A serine at the start of a helix is the signature residue of the target, a bacterial acyl carrier protein, since this family carries its phosphopantetheine arm there. The site ran from that serine across a hydrophobic helical surface bordered by acidic residues, and the binder was a nanobody. Every structure and outcome here was predicted by computer, and no binding was measured.

Target sequence: MNNLEKLKKAFSESLAIPLEQVTDNLTYNTIPEWDSTAHMILIAELENQFNVMLDTDDIIDMSSVAKAKDILANYEIEFDA

Starting nanobody: EVQLVESGGGVVQPGGSLRLSCAASGFTGPILFMYWYRQAAGIERELIASILFTGSTRYVDSVKGRFTISRDNSENTMYLQMNSLRAEDTGLYYCAAIFEEGGELPAYWGQGTLVTVSS

Folding the sequences together gives this model.
């Protein structure tokens, strides 16, 4: 499973949404499924899947799928199509 | 107003132990993430340990096996048990937390508590 597939699966499972809904512009607190509780689950799942320890600012800034890719790139996780 | 207050810092010899506390007050929503950071003089603040609301913990390699983060939800207090302390552990130790507040995820920081490891 490549990094993009891992990312999309983590979002889909953590937010309990279909994989097809995981698009780059999907944004925190714009759908009922991505609330603060789901965000906590998502962060835990991303840290587990990518074996990273996210900084406080990165957790706060992870407000969309596109942002998640940008943030994780700073942890040397690449998302090539 | 949310406040985080660290305590328990001090001077210890190499190989010694300290227990840091971080007491949280003034919050209205649940505490979702709690962290310990440290900062040596002239260096950027370093994240060293985290604990989630679920009790899940993570540590950076330099402290793994020596430091233990824990949380007492009934008193809204987080702890950092530091064992086998080394000179390189010297620094100002900060707690930080992310709270849920009206759909937002604000972060708050304590003032820091100083740990000095010297003979």
């Amino acid at each position: 499973m490549n990094n993009l597939e891992k990312l999309k699966k983590a979002f889909s499972e953590s937010l309990a949404i279909p994989l097809e809904q995981v698009t780059d512009n999907l944004t925190y607190n714009t759908i009922p499924e991505w609330d603060s509780t789901a965000h906590m689950i998502l962060i835990a799942e991303l840290e587990n899947q990518f074996n990273v320890m996210l900084d406080t600012d990165d957790i706060i800034d992870m407000s969309s799928v596109a942002k998640a890719k940008d943030i994780l790139a700073n942890y040397e996780i690449e998302f090539d199509a | 107003e949310v406040q985080l207050v660290e305590s328990g810092g001090g001077v210890v010899q190499p190989g010694g132990s300290l227990r840091l506390s971080c007491a949280a007050s003034g919050f209205t929503g649940p505490i979702l993430f709690m962290y310990w950071y440290r900062q040596a003089a002239g260096i950027e603040r370093e994240l060293i340990a985290s604990i989630l609301f679920t009790g899940s913990t993570r540590y950076v390699d330099s402290v793994k096996g020596r430091f233990t983060i824990s949380r007492d939800n009934s008193e809204n207090t987080m702890y950092l048990q530091m064992n086998s302390l080394r000179a390189e552990d010297t620094g100002l130790y900060y707690c930080a937390a992310i709270f849920e507040e009206g759909g937002e995820l604000p972060a708050y920081w304590g003032q820091g508590t100083l740990v000095t490891v010297s003979s």

Residues are numbered sequentially along each chain, without an antibody numbering scheme. In the starting model, the binder's CDR3 lay by that serine, target Ser36, and also reached target Thr56, Ile59 and Ile60. CDR1 and CDR2 covered target Met40, while framework Tyr37 hydrogen-bonded to target Asp55 and Thr56. Each trial was compared with the parent sequence, meaning the best design up to that point.

## Trial 1: R58D, I98T, E100V

Combining R58D in CDR2 with I98T and E100V in CDR3 was computed to be strongly unfavorable. Binder Arg58 had hydrogen-bonded to target Asn51 and the Val52 backbone, Ile98 had rested on target Thr56, Ile59 and Ile60, and Glu100 had touched target Ser36. The variant could not be placed reliably. An acid near target Glu47 or a polar group at 98 may have hurt, but the effects were inseparable.

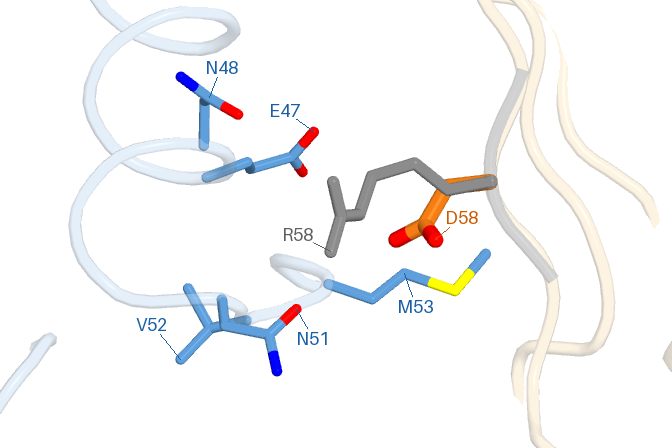
R58D is laid onto the parent's pose near target Glu47, Asn51 and Met53, with the old side chain gray, the new one orange and target residues blue. In every panel, a dashed line is a polar contact in that particular model; the description keeps to bonds found in a majority of the models.

## Trial 2: E100Y

On its own, E100Y came out behind in the prediction. The binder's glutamate had lain against target Ser36, and with tyrosine the binding geometry became uncertain. A large ring may have been a poor partner for this small polar residue.

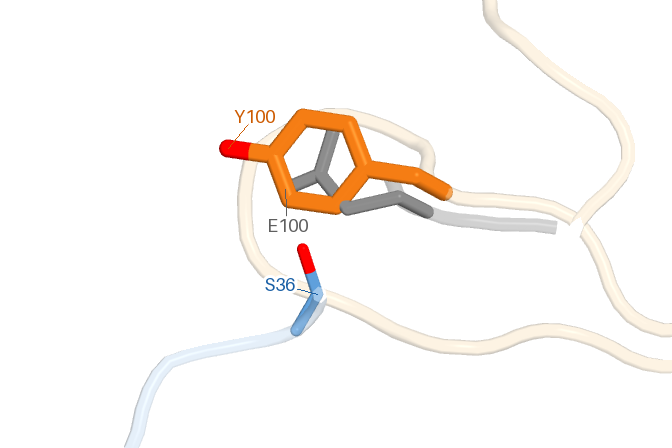
E100Y is shown beside target Ser36.

## Trial 3: F33W, R58I, E100H

The calculation strongly disfavored F33W in CDR1 together with R58I and E100H. Binder Phe33 had contacted target Met40, Ile43 and Ile59. Tryptophan added bulk there, and isoleucine could not reproduce the arginine's side-chain hydrogen bonds. With no dependable model of the complex, no single mutation could be blamed.

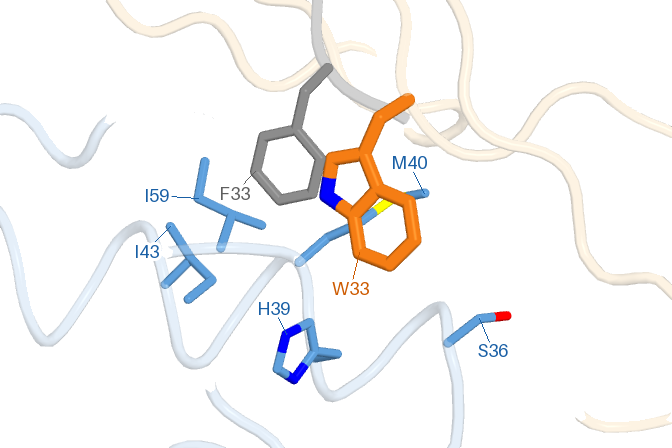
F33W is shown among target Met40, Ile43 and Ile59.

## Trial 4: E100D

The mutation E100D was expected to enhance affinity, and it entered the parent sequence. Aspartate kept the contact with target Ser36 and added a hydrogen bond, suggesting that a chain one carbon shorter positioned the carboxylate better. Elsewhere, binder Leu52 gained contact with target Met40, and the binder's Gly103 backbone lost its hydrogen bond to target Asn29.

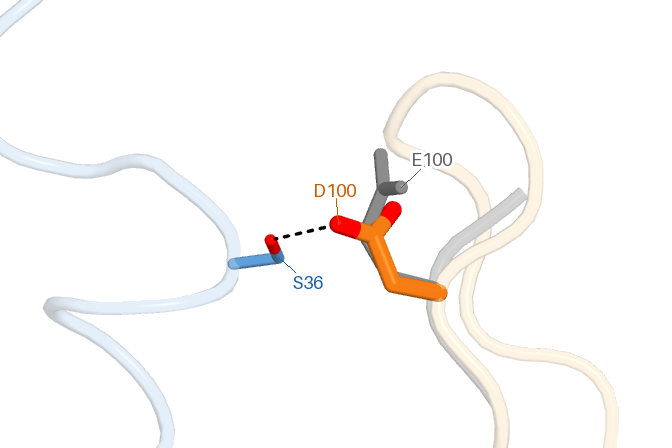
E100D is shown next to target Ser36.

## Trial 5: S50V

The predicted effect of S50V in CDR2 was strongly negative. Binder Ser50 had only grazed target Met53, yet the variant had no trustworthy placement. So slight a contact did not explain the result, although a branched side chain may have crowded its neighbors.

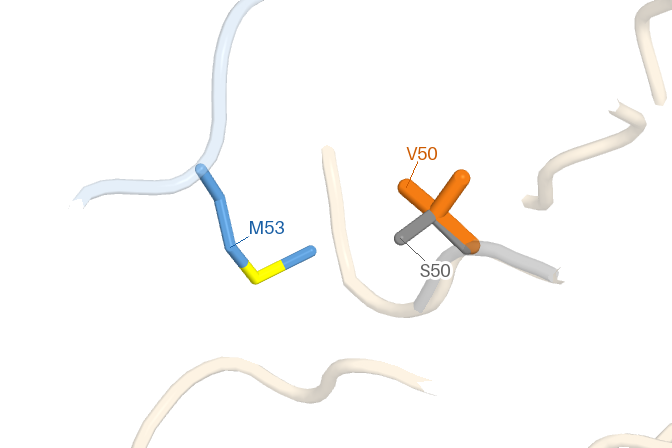
S50V is overlaid on the parent's pose near target Met53.

## Trial 6: F33Y, R58Q, D100E

Together, F33Y, R58Q and D100E were computed to be unfavorable. Binder Tyr33 and Gln58 both hydrogen-bonded to target Glu47, but the arginine's bonds to target Asn51 and Val52 disappeared, as did the aspartate's bond to target Ser36. New hydrogen bonds need not be a net gain, and these apparently did not repay the losses.

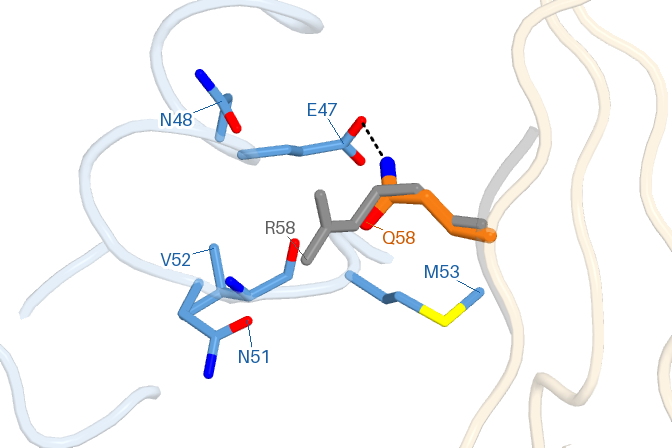
R58Q is shown with target Glu47, Asn51, Val52 and Met53.

## Trial 7: I98R

The I98R variant came out far behind in the prediction. Binder Ile98 had sat against target Thr56, Ile59 and Ile60, and arginine left no reliable complex. Burying a charge means stripping away its water, a cost this largely nonpolar patch probably could not offset.

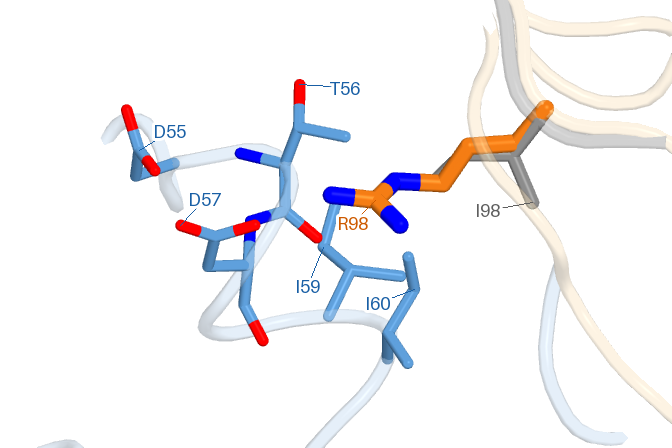
I98R is laid onto the parent's pose by target Thr56, Ile59 and Ile60.

## Trial 8: L105D

In CDR3, L105D was expected to reduce affinity sharply. Binder Leu105 had leaned on the rings of target Tyr28 and His39, whereas the variant found no convincing orientation. A short, charged aspartate presumably could not replace that hydrophobic cover.

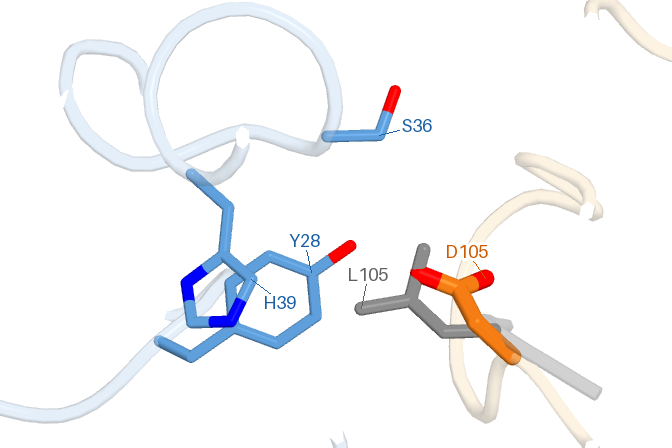
L105D is overlaid on the parent's pose near target Tyr28, Ser36 and His39.

## Trial 9: I98A

The mutation I98A was strongly disfavored by the calculation. Alanine removed most of the side chain that had met target Thr56, Ile59 and Ile60, and the pose became uncertain. Read alongside the arginine result, this suggested that the position needed sufficient size as well as nonpolar character.

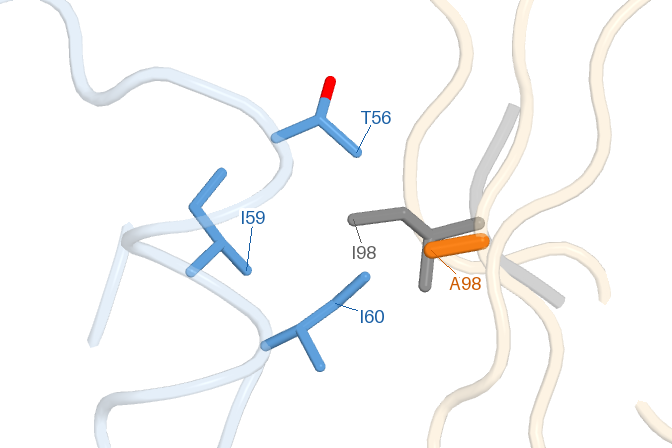
I98A is shown facing target Thr56, Ile59 and Ile60.

## Trial 10: L52I

The predicted effect of L52I in CDR2 was neutral, so the parent sequence stayed. Isoleucine only brushed target Met40 and Ala44, where leucine had packed. New contacts from binder Leu32 to target Met40 and binder Phe53 to target Thr37 may have compensated.

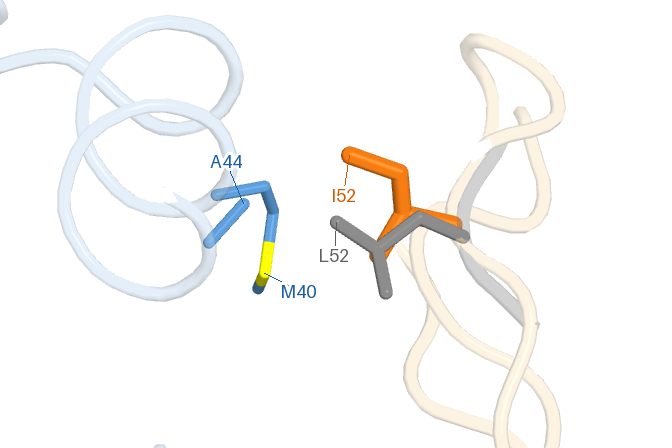
L52I is shown with target Met40 and Ala44.

## Trial 11: I98L

The I98L variant came out about level in the prediction and was not kept. Leucine preserved the contacts with target Thr56, Ile59 and Ile60 and also reached Met40. This fitted the idea that hydrophobic volume mattered more here than exact branching.

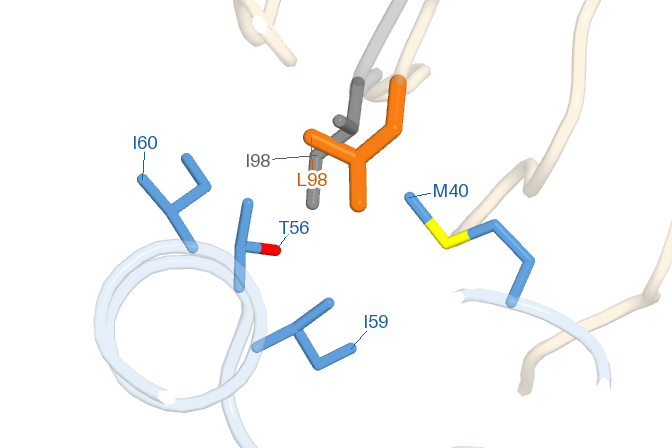
I98L is shown among target Met40, Thr56, Ile59 and Ile60.

## Trial 12: L52W

The calculation disfavored L52W. Tryptophan retained target Met40 and Ala44 and added Ile41, while binder Arg58 gained a salt bridge to target Glu47. These gains did not explain the outcome, a reminder that more contact does not guarantee a better design.

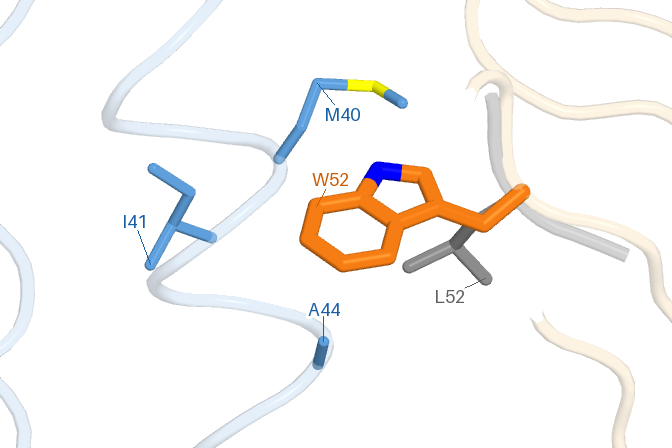
L52W is shown against target Met40, Ile41 and Ala44.

## Trial 13: F33S

In CDR1, F33S was computed to be strongly favorable and was carried forward. Serine gave up the ring's packing against target Met40, Ile43 and Ile59, keeping only a faint touch on Met40. Binder Leu32 and Ile98 now reached that methionine as Leu52 left it, and binder Phe53 met target Thr37. Removing the ring may have let the surrounding loops settle more comfortably.

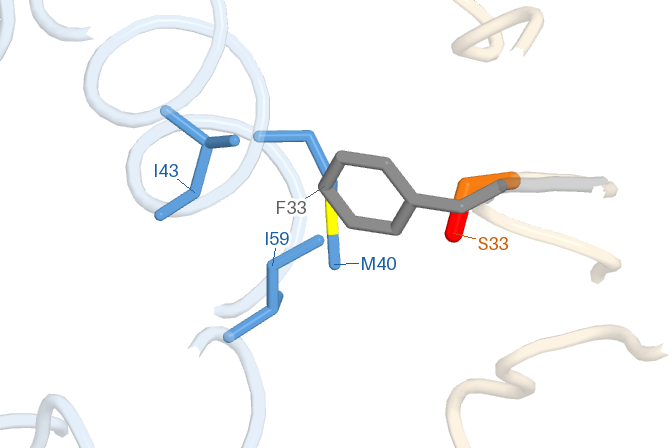
F33S is shown with target Met40, Ile43 and Ile59.

## Trial 14: F53V, S56W, R58D

The CDR2 mutations F53V, S56W and R58D were expected to leave affinity about unchanged and were not adopted. Binder Asp58 lost the arginine's hydrogen bonds and sat near the like charge of target Glu47. Binder Val53 kept target Met40 but lost Thr37. Meanwhile binder Trp56, replacing a serine that had scarcely reached the target, lay across target Ala44, Glu47 and Asn48 and hydrogen-bonded to Glu47. Gains and losses may have cancelled.

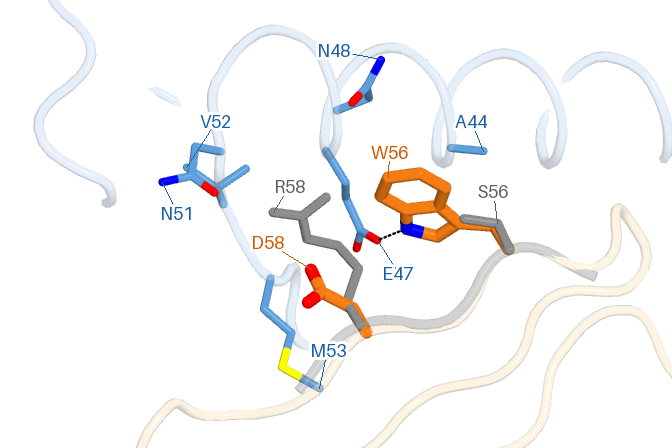
R58D and S56W are shown near target Ala44, Glu47, Asn48 and Met53.

## Trial 15: D100I

The predicted effect of D100I was strongly negative. Isoleucine still touched target Ser36 but could not hydrogen-bond through its side chain, and binder Ile98 lost target Met40 and Ile60. Packing alone seemed insufficient beside this serine.

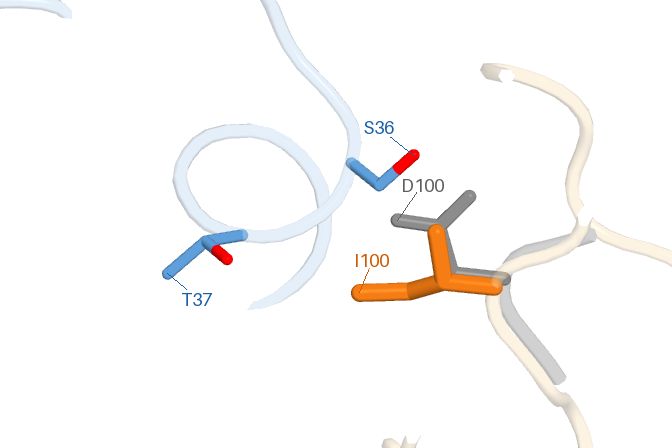
D100I is shown beside target Ser36 and Thr37.

## Trial 16: F53S, P106V, A107L

Combining F53S with P106V and A107L in CDR3 came out ahead in the prediction, and all three joined the parent sequence. Binder Leu107 packed against target Thr56, whereas alanine had only skimmed target Ile60. Position 106 remained marginal. Binder Ser53 largely withdrew from target Thr37 and Met40, while binder Thr54 gained Met40 and binder Leu105 gained Ile60. Binder Arg58 lost its bond to target Val52. The added CDR3 packing may have helped, but no mutation was tested alone.

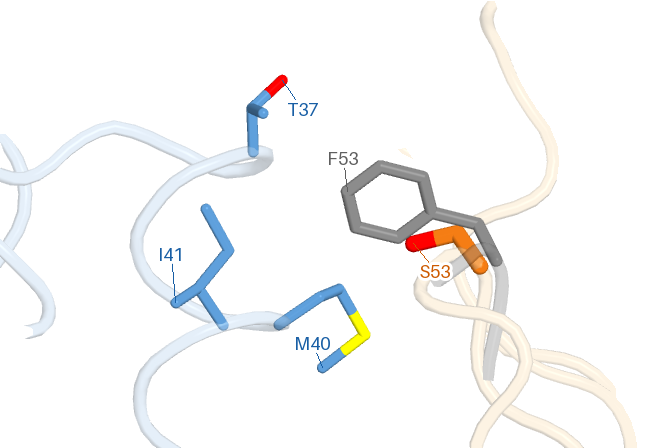
F53S is shown with target Thr37, Met40 and Ile41.

## Trial 17: S33Q, I98R, L107A

The set S33Q, I98R and L107A was strongly disfavored by the calculation. It enlarged the small binder residue beside target Met40 and replaced both aliphatic side chains resting on target Thr56, leaving no credible pose. I98R had been damaging alone in an earlier parent sequence, making it a likely contributor.

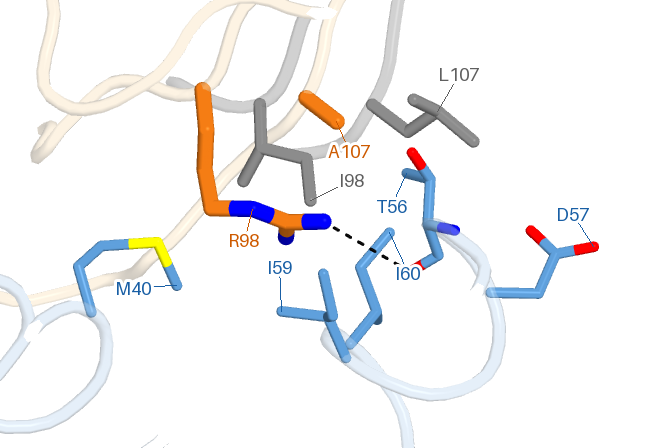
I98R and L107A are shown near target Thr56, Ile59 and Ile60.

## Trial 18: T54G, D100E, G103P

Together, T54G, D100E and G103P were expected to reduce affinity. Glycine in CDR2 lost the threonine's contacts with target Met40 and Ile41. The binder's backbone hydrogen bond at 103 moved from target Tyr28 to Asn29, and binder Leu105 left target Ile60. Binder Glu100 kept the bond to target Ser36 this time, so loss of that bond could not account for the decline.

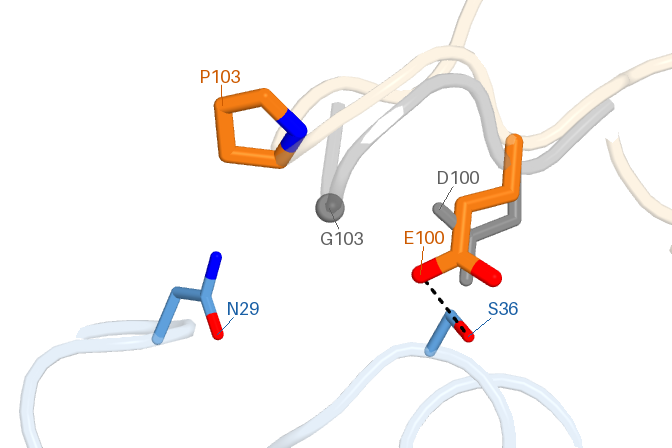
G103P and D100E are shown with target Asn29 and Ser36.

## Trial 19: S56T

The calculation was indifferent to S56T, and the parent sequence was retained. Serine and threonine at this CDR2 position both hardly reached target Ala44, so the extra methyl group apparently had little to act on.

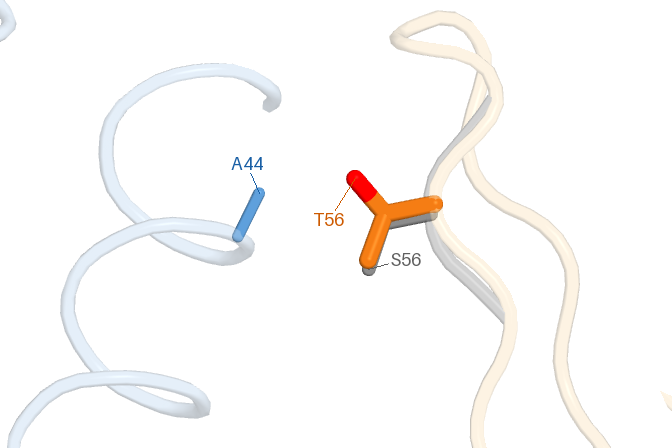
S56T is shown near target Ala44.

## The resulting design

The best design came from trial 16 and carried F33S, F53S, E100D, P106V and A107L. It came out far ahead of the start in the prediction, with a confidently modelled interface.

Final sequence: EVQLVESGGGVVQPGGSLRLSCAASGFTGPILSMYWYRQAAGIERELIASILSTGSTRYVDSVKGRFTISRDNSENTMYLQMNSLRAEDTGLYYCAAIFDEGGELVLYWGQGTLVTVSS

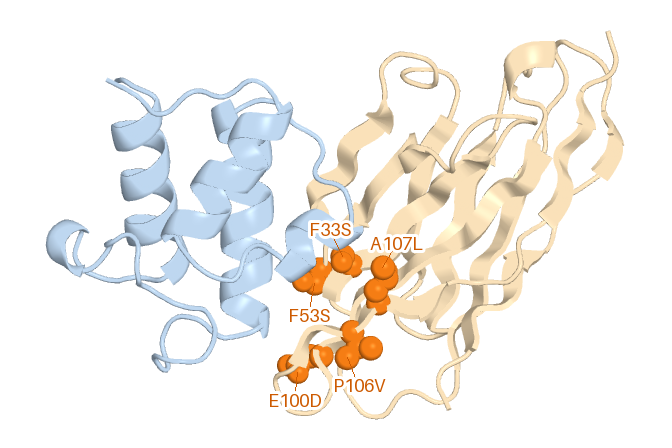
The whole final complex is shown with the target pale blue, the binder pale orange and side chains that differ from the start as orange spheres.

## What this target wants from a binder

In CDR3, the predictions favored aspartate at 100 to hydrogen-bond with target Ser36, isoleucine or leucine at 98 to cover target Thr56, Ile59 and Ile60, and leucine at 105 against target Tyr28 and His39. Near target Met40 they preferred a small serine to phenylalanine at binder position 33, with binder Leu32 and Thr54 supplying the packing. Binder Ser53, Val106 and Leu107 were supported only as a group.

At the polar edge, binder Arg58 engaged target Glu47, Asn51 and Met53, although a variant with Val53 and Trp56 held level without it. Binder Tyr35, Tyr37 and Leu47 also lined the interface but were never varied.

The predictions argued against arginine or alanine at binder position 98, tyrosine or isoleucine at 100, aspartate at 105, valine at 50 and tryptophan at 52. Overall, they favored medium-sized aliphatic side chains on the hydrophobic patches, modest bulk around the target's methionine, and a short acid beside its serine.